# A minibinder on a helix-and-strand surface of a STAS/SEC14 domain-containing protein

The binder covered a surface of the target, a STAS/SEC14 domain-containing protein, where a helix ran beside a set of strands. Aromatic and aliphatic side chains filled the middle of this patch, and polar loops bordered it.

Target sequence: MYTKTKLSFCTLLISGNILIAEIDEGVTLNKALSDAIIYFASLAFKGMPFVYITNRIHSYSVDTIVYKDVSQVKTLQGFAVVSQTQSGRNAEIERLFLNKPFEIFTDIEEAKTWALKLIKENSNHKL

Starting binder sequence: SNESDFTEDELRKGAKAKKILVAKYKKEKPDAEEAEAGFKEVGKAFKKLIKEQKKERAAEAAANN

In silico complex, binder last:
């Protein structure tokens, strides 16, 4: 069960401490739009650890500076890409710029399972 | 209140930081207008979520009677 909201450039879904974003067709996700999503996450999760999943059901582009900035978000525990297409899963650039746990899936439920594992591990504060 | 519930307190805590960030965007980046609009849109969306959450809690209470 998801809490759902719509912004002008994406749909955001919340399940526990997981944020799923579905970016709209034709968007260029730049620093400004990424910071809007980060701001939403800060409100929704109250500064608690969370995992971000981008569900790539539309074609959009991402400014590479976004991945560097996202890596600086202290509460972000992991970043997953979900896509049914091979082109949507071509996310090797993200691996280079993200300093966070990063995985690619074809199935949103696999991504959510992975996310829950990360959240549980970090809430235990294992060093 | 419920720990997963959204509250106006988060918006209040975020408002000052948002204002400072928007001012920085206007100074440093050509997309500052887009950033300001995005932050305002997020605030409105969060307020709508709070209202929807209140309606859901009321409906759940009525259905359990």
């Amino acid at each position: 069960m998801y809490t759902k909201t719509k912004l002008s450039f994406c749909t955001l879904l919340i399940s526990g401490n997981i944020l799923i974003a579905e970016i709209d067709e034709g968007v260029t996700l730049n620093k400004a739009l990424s910071d809007a999503i980060i701001y939403f996450a800060s409100l929704a999760f109250k500064g608690m650890p969370f995992v971000y999943i981008t569900n790539r059901i539309h074609s959009y582009s991402v400014d590479t500076i976004v991945y560097k900035d996202v890596s600086q978000v202290k509460t972000l525990q992991g970043f997953a890409v979900v896509s049914q297409t091979q082109s949507g899963r071509n996310a090797e650039i993200e691996r280079l710029f993200l300093n966070k746990p990063f995985e690619i899936f074809t199935d949103i439920e696999e991504a959510k399972t992975w996310a829950l594992k990360l959240i549980k591990e970090n809430s235990n504060h294992k060093l | 209140s419920n720990e997963s519930d959204f509250t106006e307190d988060e918006l209040r805590k975020g408002a000052k930081a948002k204002k400072i960030l928007v001012a920085k965007y206007k100074k440093e980046k050509p997309d500052a207008e887009e950033a300001e609009a995005g932050f305002k849109e997020v605030g409105k969306a969060f307020k709508k979520l709070i209202k929807e959450q209140k309606k859901e809690r009321a409906a759940e209470a009525a259905a359990n009677n």

The 65-residue binder met this surface with an N-terminal loop and two helices. All structures and binding outcomes described here were computed, not measured. Each mutant was built on and compared with the working design, the best sequence up to that point. Target residues are labelled as such, and all other residues belong to the binder.

## The hydrophobic face and its edges

The V42I+L49G mutant ranked far worse than the starting design. Val42 had rested on target Ala36, Tyr39 and Phe40, and Leu49 on target Thr3, Thr5 and Phe40. The mutant could not be placed reliably on the target. Glycine removes a packing side chain and tends to destabilize helices, while isoleucine adds bulk, so either edit could have been responsible.

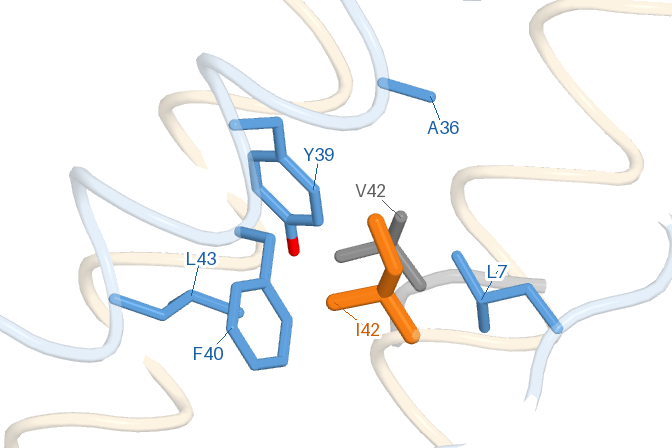
V42I, with the old side chain in gray, the new one in orange, and target residues including Ala36, Tyr39 and Phe40 in blue. Here and below, any dashes link polar atoms that lie close in one sampled model; the discussion ignores those that don't recur across predictions.

Predicted affinity was lower for S4E+E10V. Ser4 had only grazed target Lys46, whereas Glu10 had lain against target Leu43 and Lys46. No dependable complex emerged, leaving it unclear whether the fault lay with the new charge in the loop or with valine, a poor helix former.

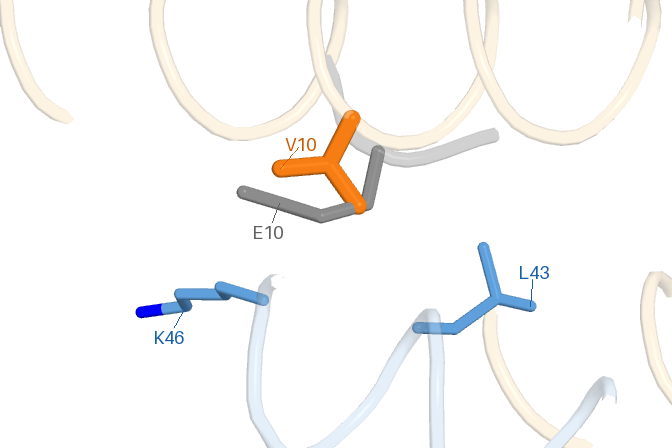
E10V beside target Leu43 and Lys46.

F46Y made the binder less likely to bind, by the model. Phe46, in the second helix, had packed against target Leu43 and Ala44. Tyrosine adds only a hydroxyl, which may have been poorly accommodated in this sequence, but the mutant's position was too uncertain to tell.

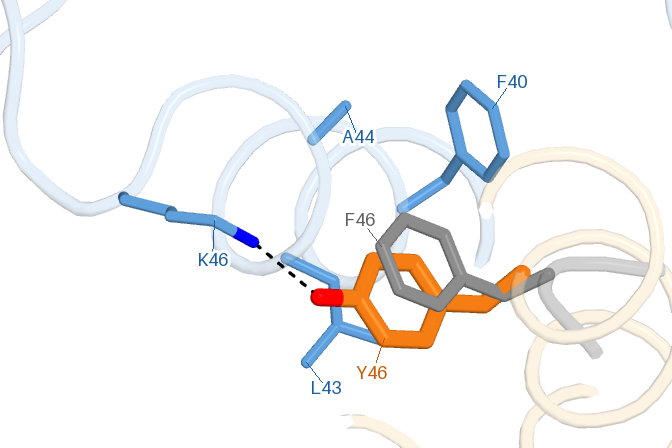
F46Y near target Phe40, Leu43, Ala44 and Lys46.

K18M was far inferior by the score. Lys18 had leaned on target Tyr39 from the first helix. Methionine keeps a long, flexible chain but drops the charge. With no reliable binding arrangement to inspect, the contacts did not explain so large a loss.

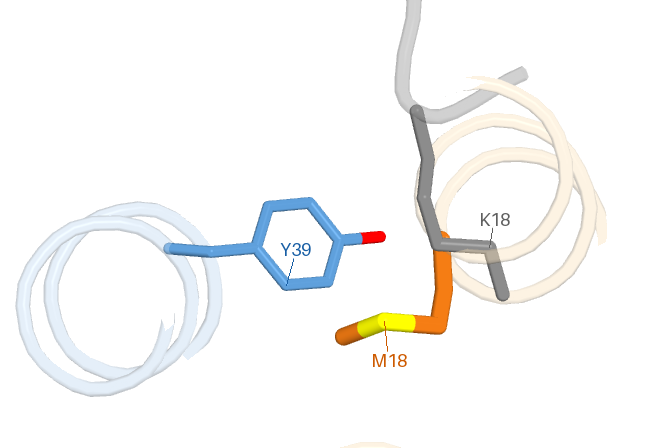
K18M next to target Tyr39.

For E34L+E41L+F46A, predicted affinity was much lower. Glu34 had hydrogen-bonded to target Asn30, Glu41 had bonded to both the side chain and backbone of target Ser8, and Phe46 had covered target Leu43 and Ala44. Leucine side chains cannot form those bonds, and alanine cannot fill the space of a ring. The mutant found no convincing placement, and the three effects could not be separated.

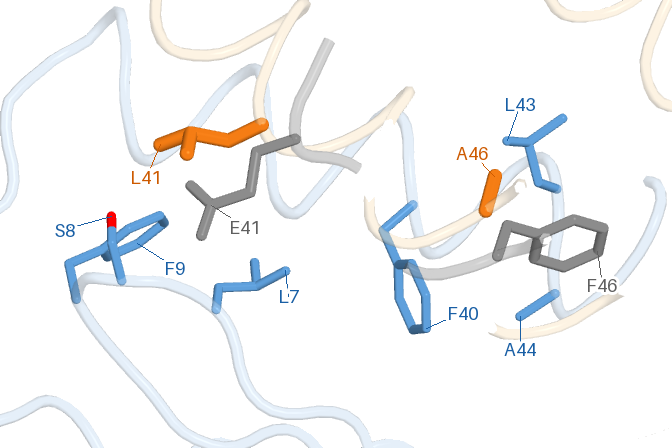
E41L and F46A with target Leu7, Ser8, Leu43 and Ala44.

E10S ranked better and replaced the starting sequence as the working design. Where glutamate had lain against target Leu43 and Lys46, serine kept the contact with that leucine and hydrogen-bonded to its backbone. Elsewhere, Asp5 gained a salt bridge to target Lys46 as Glu3 lost its backbone bond there, Leu11 met target Leu43, and Leu21 met target Tyr39. A small residue here plausibly let the first helix settle closer.

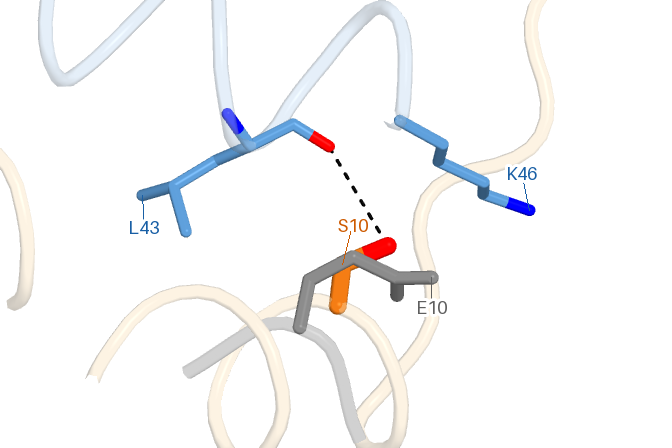
E10S alongside target Leu43 and Lys46.

By the model, the A45W mutant was far less likely to bind. Ala45 had just brushed target Thr5 and Leu7, and the mutant had no trustworthy position on the target. The gap over the strand was probably too narrow for an indole ring: a light contact need not mean spare room.

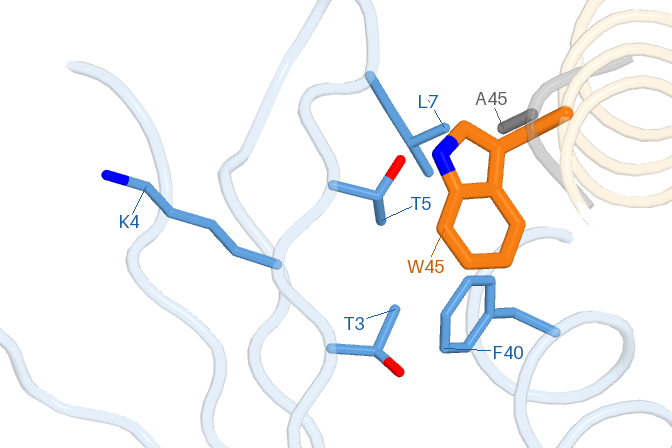
A45W facing target Thr5, Leu7 and Phe40.

F46Y, now made alongside Ser10, ranked about the same as the working design and was not retained. Tyr46 kept the ring's contacts with target Leu43 and Ala44 and added a hydrogen bond to that leucine's backbone. However, Phe6 lost target Ala44, and Ser10 and Leu11 lost packing on target Leu43, perhaps offsetting the gain. The same edit had been harmful with Glu10, so its effect depended on the surrounding sequence.

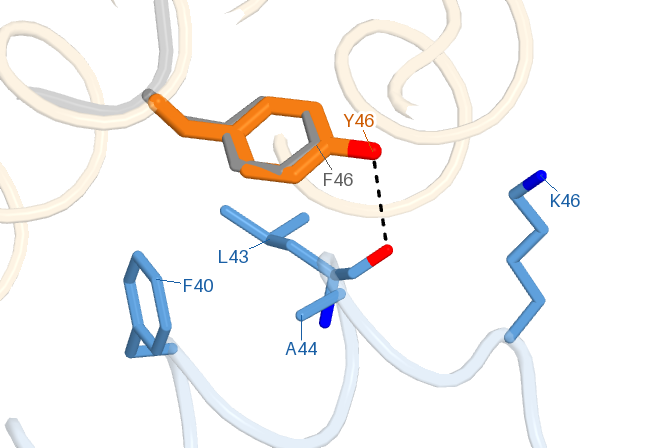
F46Y among target Phe40, Leu43, Ala44 and Lys46.

## The target helix and the loops at its ends

A17L+G43L was superior by the score, and both edits were carried forward. Ala17 had scarcely reached target Ser42, and Gly43 had only skimmed target Tyr39. The two leucines, one from each helix, both packed against that tyrosine, and the Gly14 backbone gained a hydrogen bond to it. Enclosing the ring probably outweighed the loss of Tyr25's bonds to the target backbone, although neither edit was tested alone.

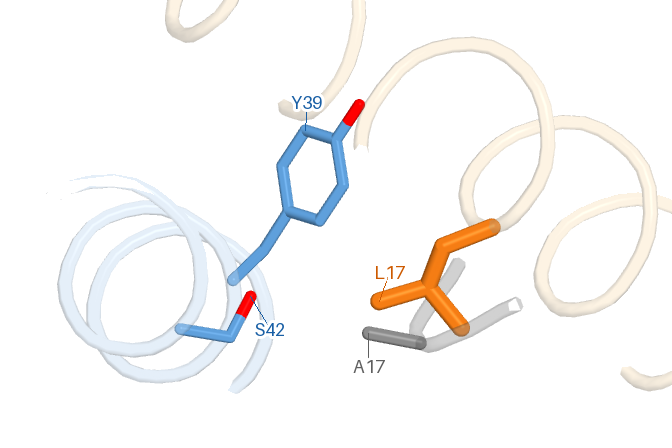
A17L with target Tyr39 and Ser42.

Predicted affinity was much higher for S4V+P30L+F46Y, which became the working design. Ser4 had hydrogen-bonded to the backbone of target Gly16, whereas Val4 nestled among target Ile14, Gly16, Ala44 and Phe45. Leu30 reached target Lys31, where proline had made no lasting contact, and Tyr46 again bonded to the backbone of target Leu43. Thr7 came to rest on target Lys46 as Asp5 lost its salt bridge. The added nonpolar burial was a plausible cause, but the gain belonged to the three edits together.

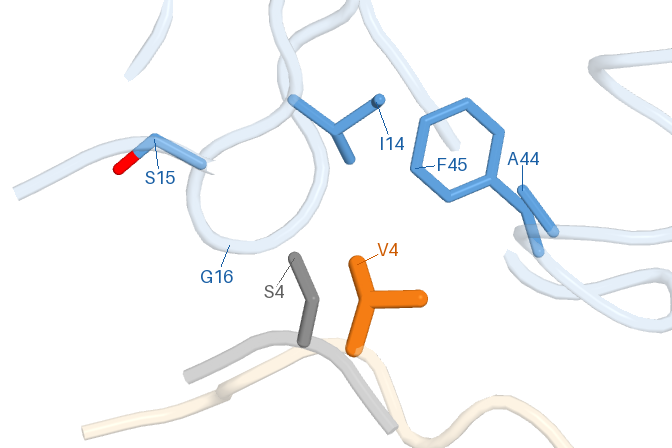
S4V amid target Ile14, Gly16, Ala44 and Phe45.

D5E+T7D+E34Y left predicted affinity essentially unchanged and was set aside. Glu5 preserved the backbone hydrogen bond to target Lys46, and Asp7 replaced threonine's packing on that lysine with a salt bridge. Tyr34 gave up glutamate's bond to target Asn30, kept target Ala32 and added target Leu33. These exchanges may have cancelled, or mattered little at the edges of the site.

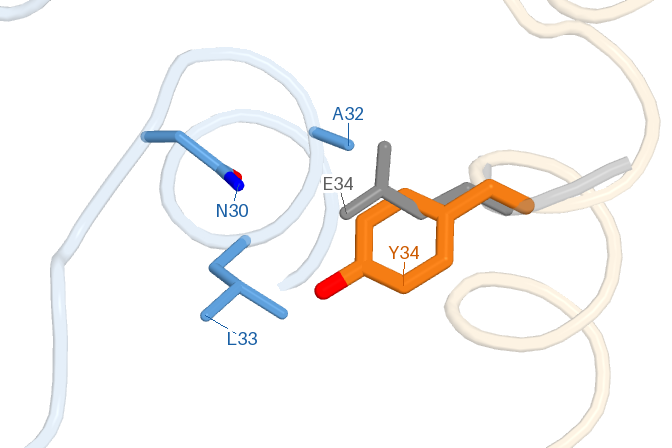
E34Y near target Asn30, Ala32 and Leu33.

The G14F+A45H mutant ranked worse. Phe14 kept glycine's backbone bond and added packing on target Tyr39, Ser42 and Leu43. His45 pressed on target Thr5 and Leu7, which alanine had only brushed, and bonded to the backbone of target Lys6. Meanwhile Val4 lost target Ile14 and Gly16. Despite their new contacts, the larger side chains may have disturbed the overall fit.

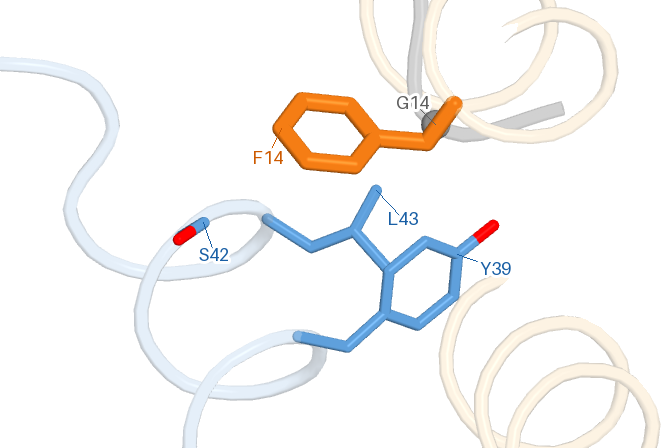
G14F against target Tyr39, Ser42 and Leu43.

## The strand edge and the flanks of the helix

D5E+F39L+L49Q was about equal by the score, so the working design stood. Glu5 held the same backbone bond as aspartate. Leu39 retained target Tyr39 but lost phenylalanine's contacts with target Asp35 and Ala36. Gln49 exchanged leucine's packing on target Thr5 and Phe40 for hydrogen bonds to that threonine and the backbone of target Lys4. The strand edge apparently could accept a polar partner.

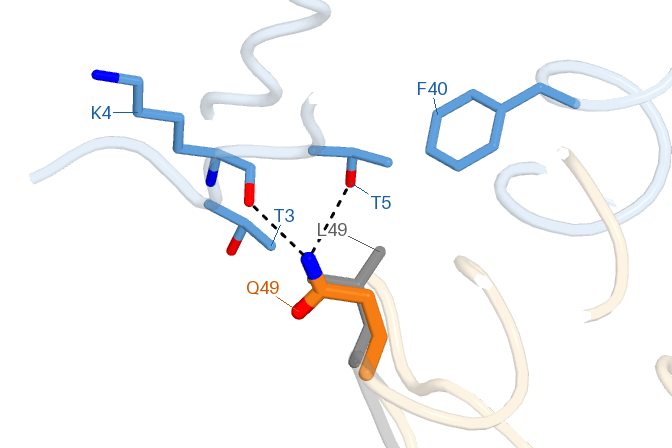
L49Q beside target Thr3, Lys4, Thr5 and Phe40.

With F6Y+Y25K, the binder was much less likely to bind, by the model. Phe6 had packed on target Thr3, but Tyr6 made only glancing contacts. Tyr25 had rested on target Lys31 and hydrogen-bonded to target Asp35. Lys25 formed a salt bridge with that aspartate but brought its positive charge close to the target lysine. Gly14 and Leu17 also lost their hold on target Tyr39. Repulsion may have contributed, though the edit at position 6 could not be excluded.

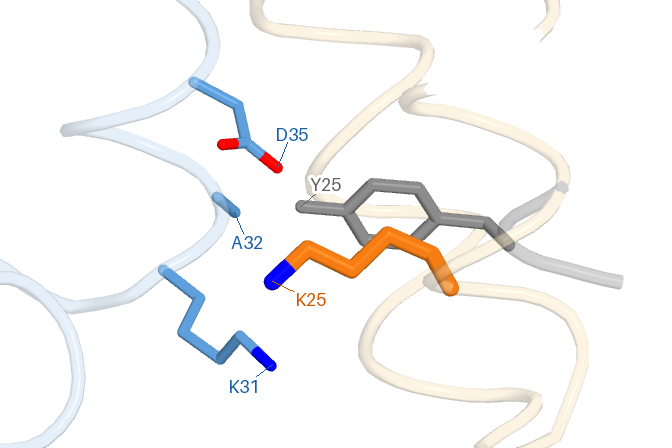
Y25K with target Lys31, Ala32 and Asp35.

F6V+E41D+A45S gave a lower predicted affinity. Val6 lost phenylalanine's contact with target Thr3 and found no stable replacement. Asp41 kept both kinds of hydrogen bond to target Ser8 but no longer packed against it, while Ser45 touched target Thr5 more firmly than alanine had. Shorter reach at positions 6 and 41 was one possible explanation.

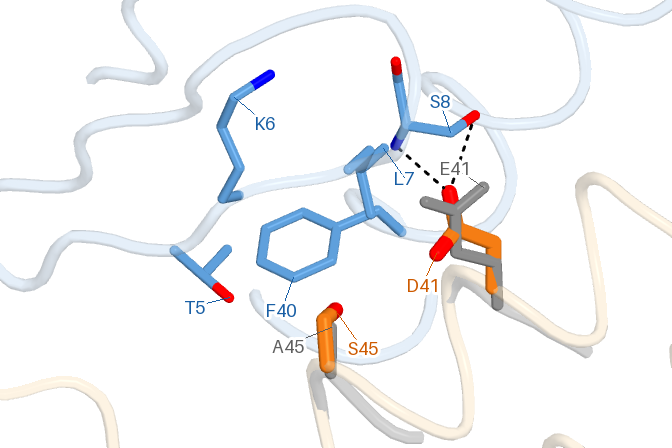
E41D and A45S along target Thr5, Lys6, Leu7 and Ser8.

The S10G+K18M mutant ranked level with the working design and was not adopted. By this stage Ser10 only grazed target Leu43 and Lys46, so glycine, still lightly touching that leucine, sacrificed little. Met18 made less contact with target Tyr39 than lysine had. K18M had been very costly in the starting design, and Leu17 and Leu43, now packed on the same target tyrosine, may have made the lysine dispensable.

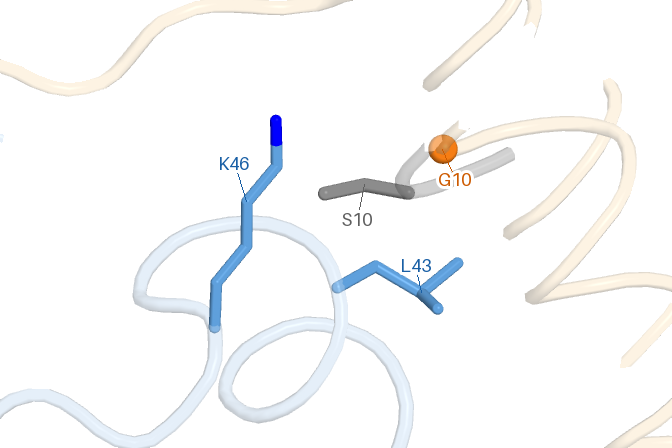
S10G near target Leu43 and Lys46.

By the score, F39W+Y46V was inferior. Trp39 kept phenylalanine's contacts with target Asp35 and Tyr39 but lost target Ala36. Val46 touched target Phe40 in place of tyrosine's packing and backbone bond at target Leu43, and Phe6 shifted from target Thr3 to target Ile14, Phe40 and Leu43. That shift suggested that the loop was filling vacated space, but either edit could have caused the decline.

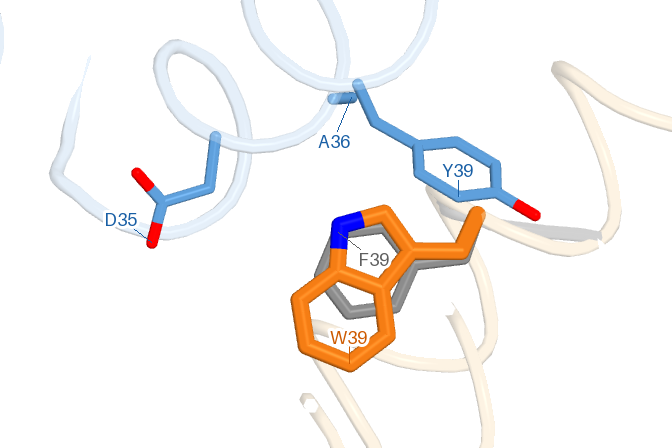
F39W facing target Asp35, Ala36 and Tyr39.

## The whole interface

The best design overall carried S4V+E10S+A17L+P30L+G43L+F46Y. It ranked far better than the starting design, and its interface was predicted with confidence.

Final binder sequence: SNEVDFTEDSLRKGAKLKKILVAKYKKEKLDAEEAEAGFKEVLKAYKKLIKEQKKERAAEAAANN

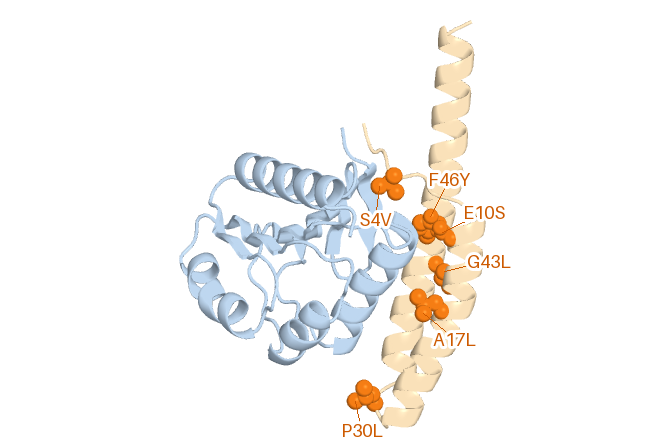
The final complex, with the target in pale blue, the binder in pale orange, and side chains that differ from the start as orange spheres.

The predictions favored a binder that surrounded target Tyr39 with nonpolar side chains, here Leu17, Leu21, Phe39, Val42 and Leu43. They also favored a combination of valine at position 4 by target Ile14 and Phe45, leucine at 30 against target Lys31, and an aromatic ring at 46 over target Leu43. Tyrosine at 46 offered no advantage over phenylalanine when tested alone. At the edges, the best design kept Phe6 on target Thr3 and hydrogen bonds from Tyr25 to target Asp35 and from Glu41 to target Ser8. Position 49 accepted leucine or, in one combination, a hydrogen-bonding glutamine.

Small residues were preferred at positions 10, 14 and 45. The predictions disfavored tryptophan at 45 and, on the weaker evidence of combined edits, bulk at 14, lysine at 25, glycine at 49, and loss of the ring at 6 or 46. Added salt bridges or packing did not reliably raise predicted affinity when they came at the expense of existing contacts.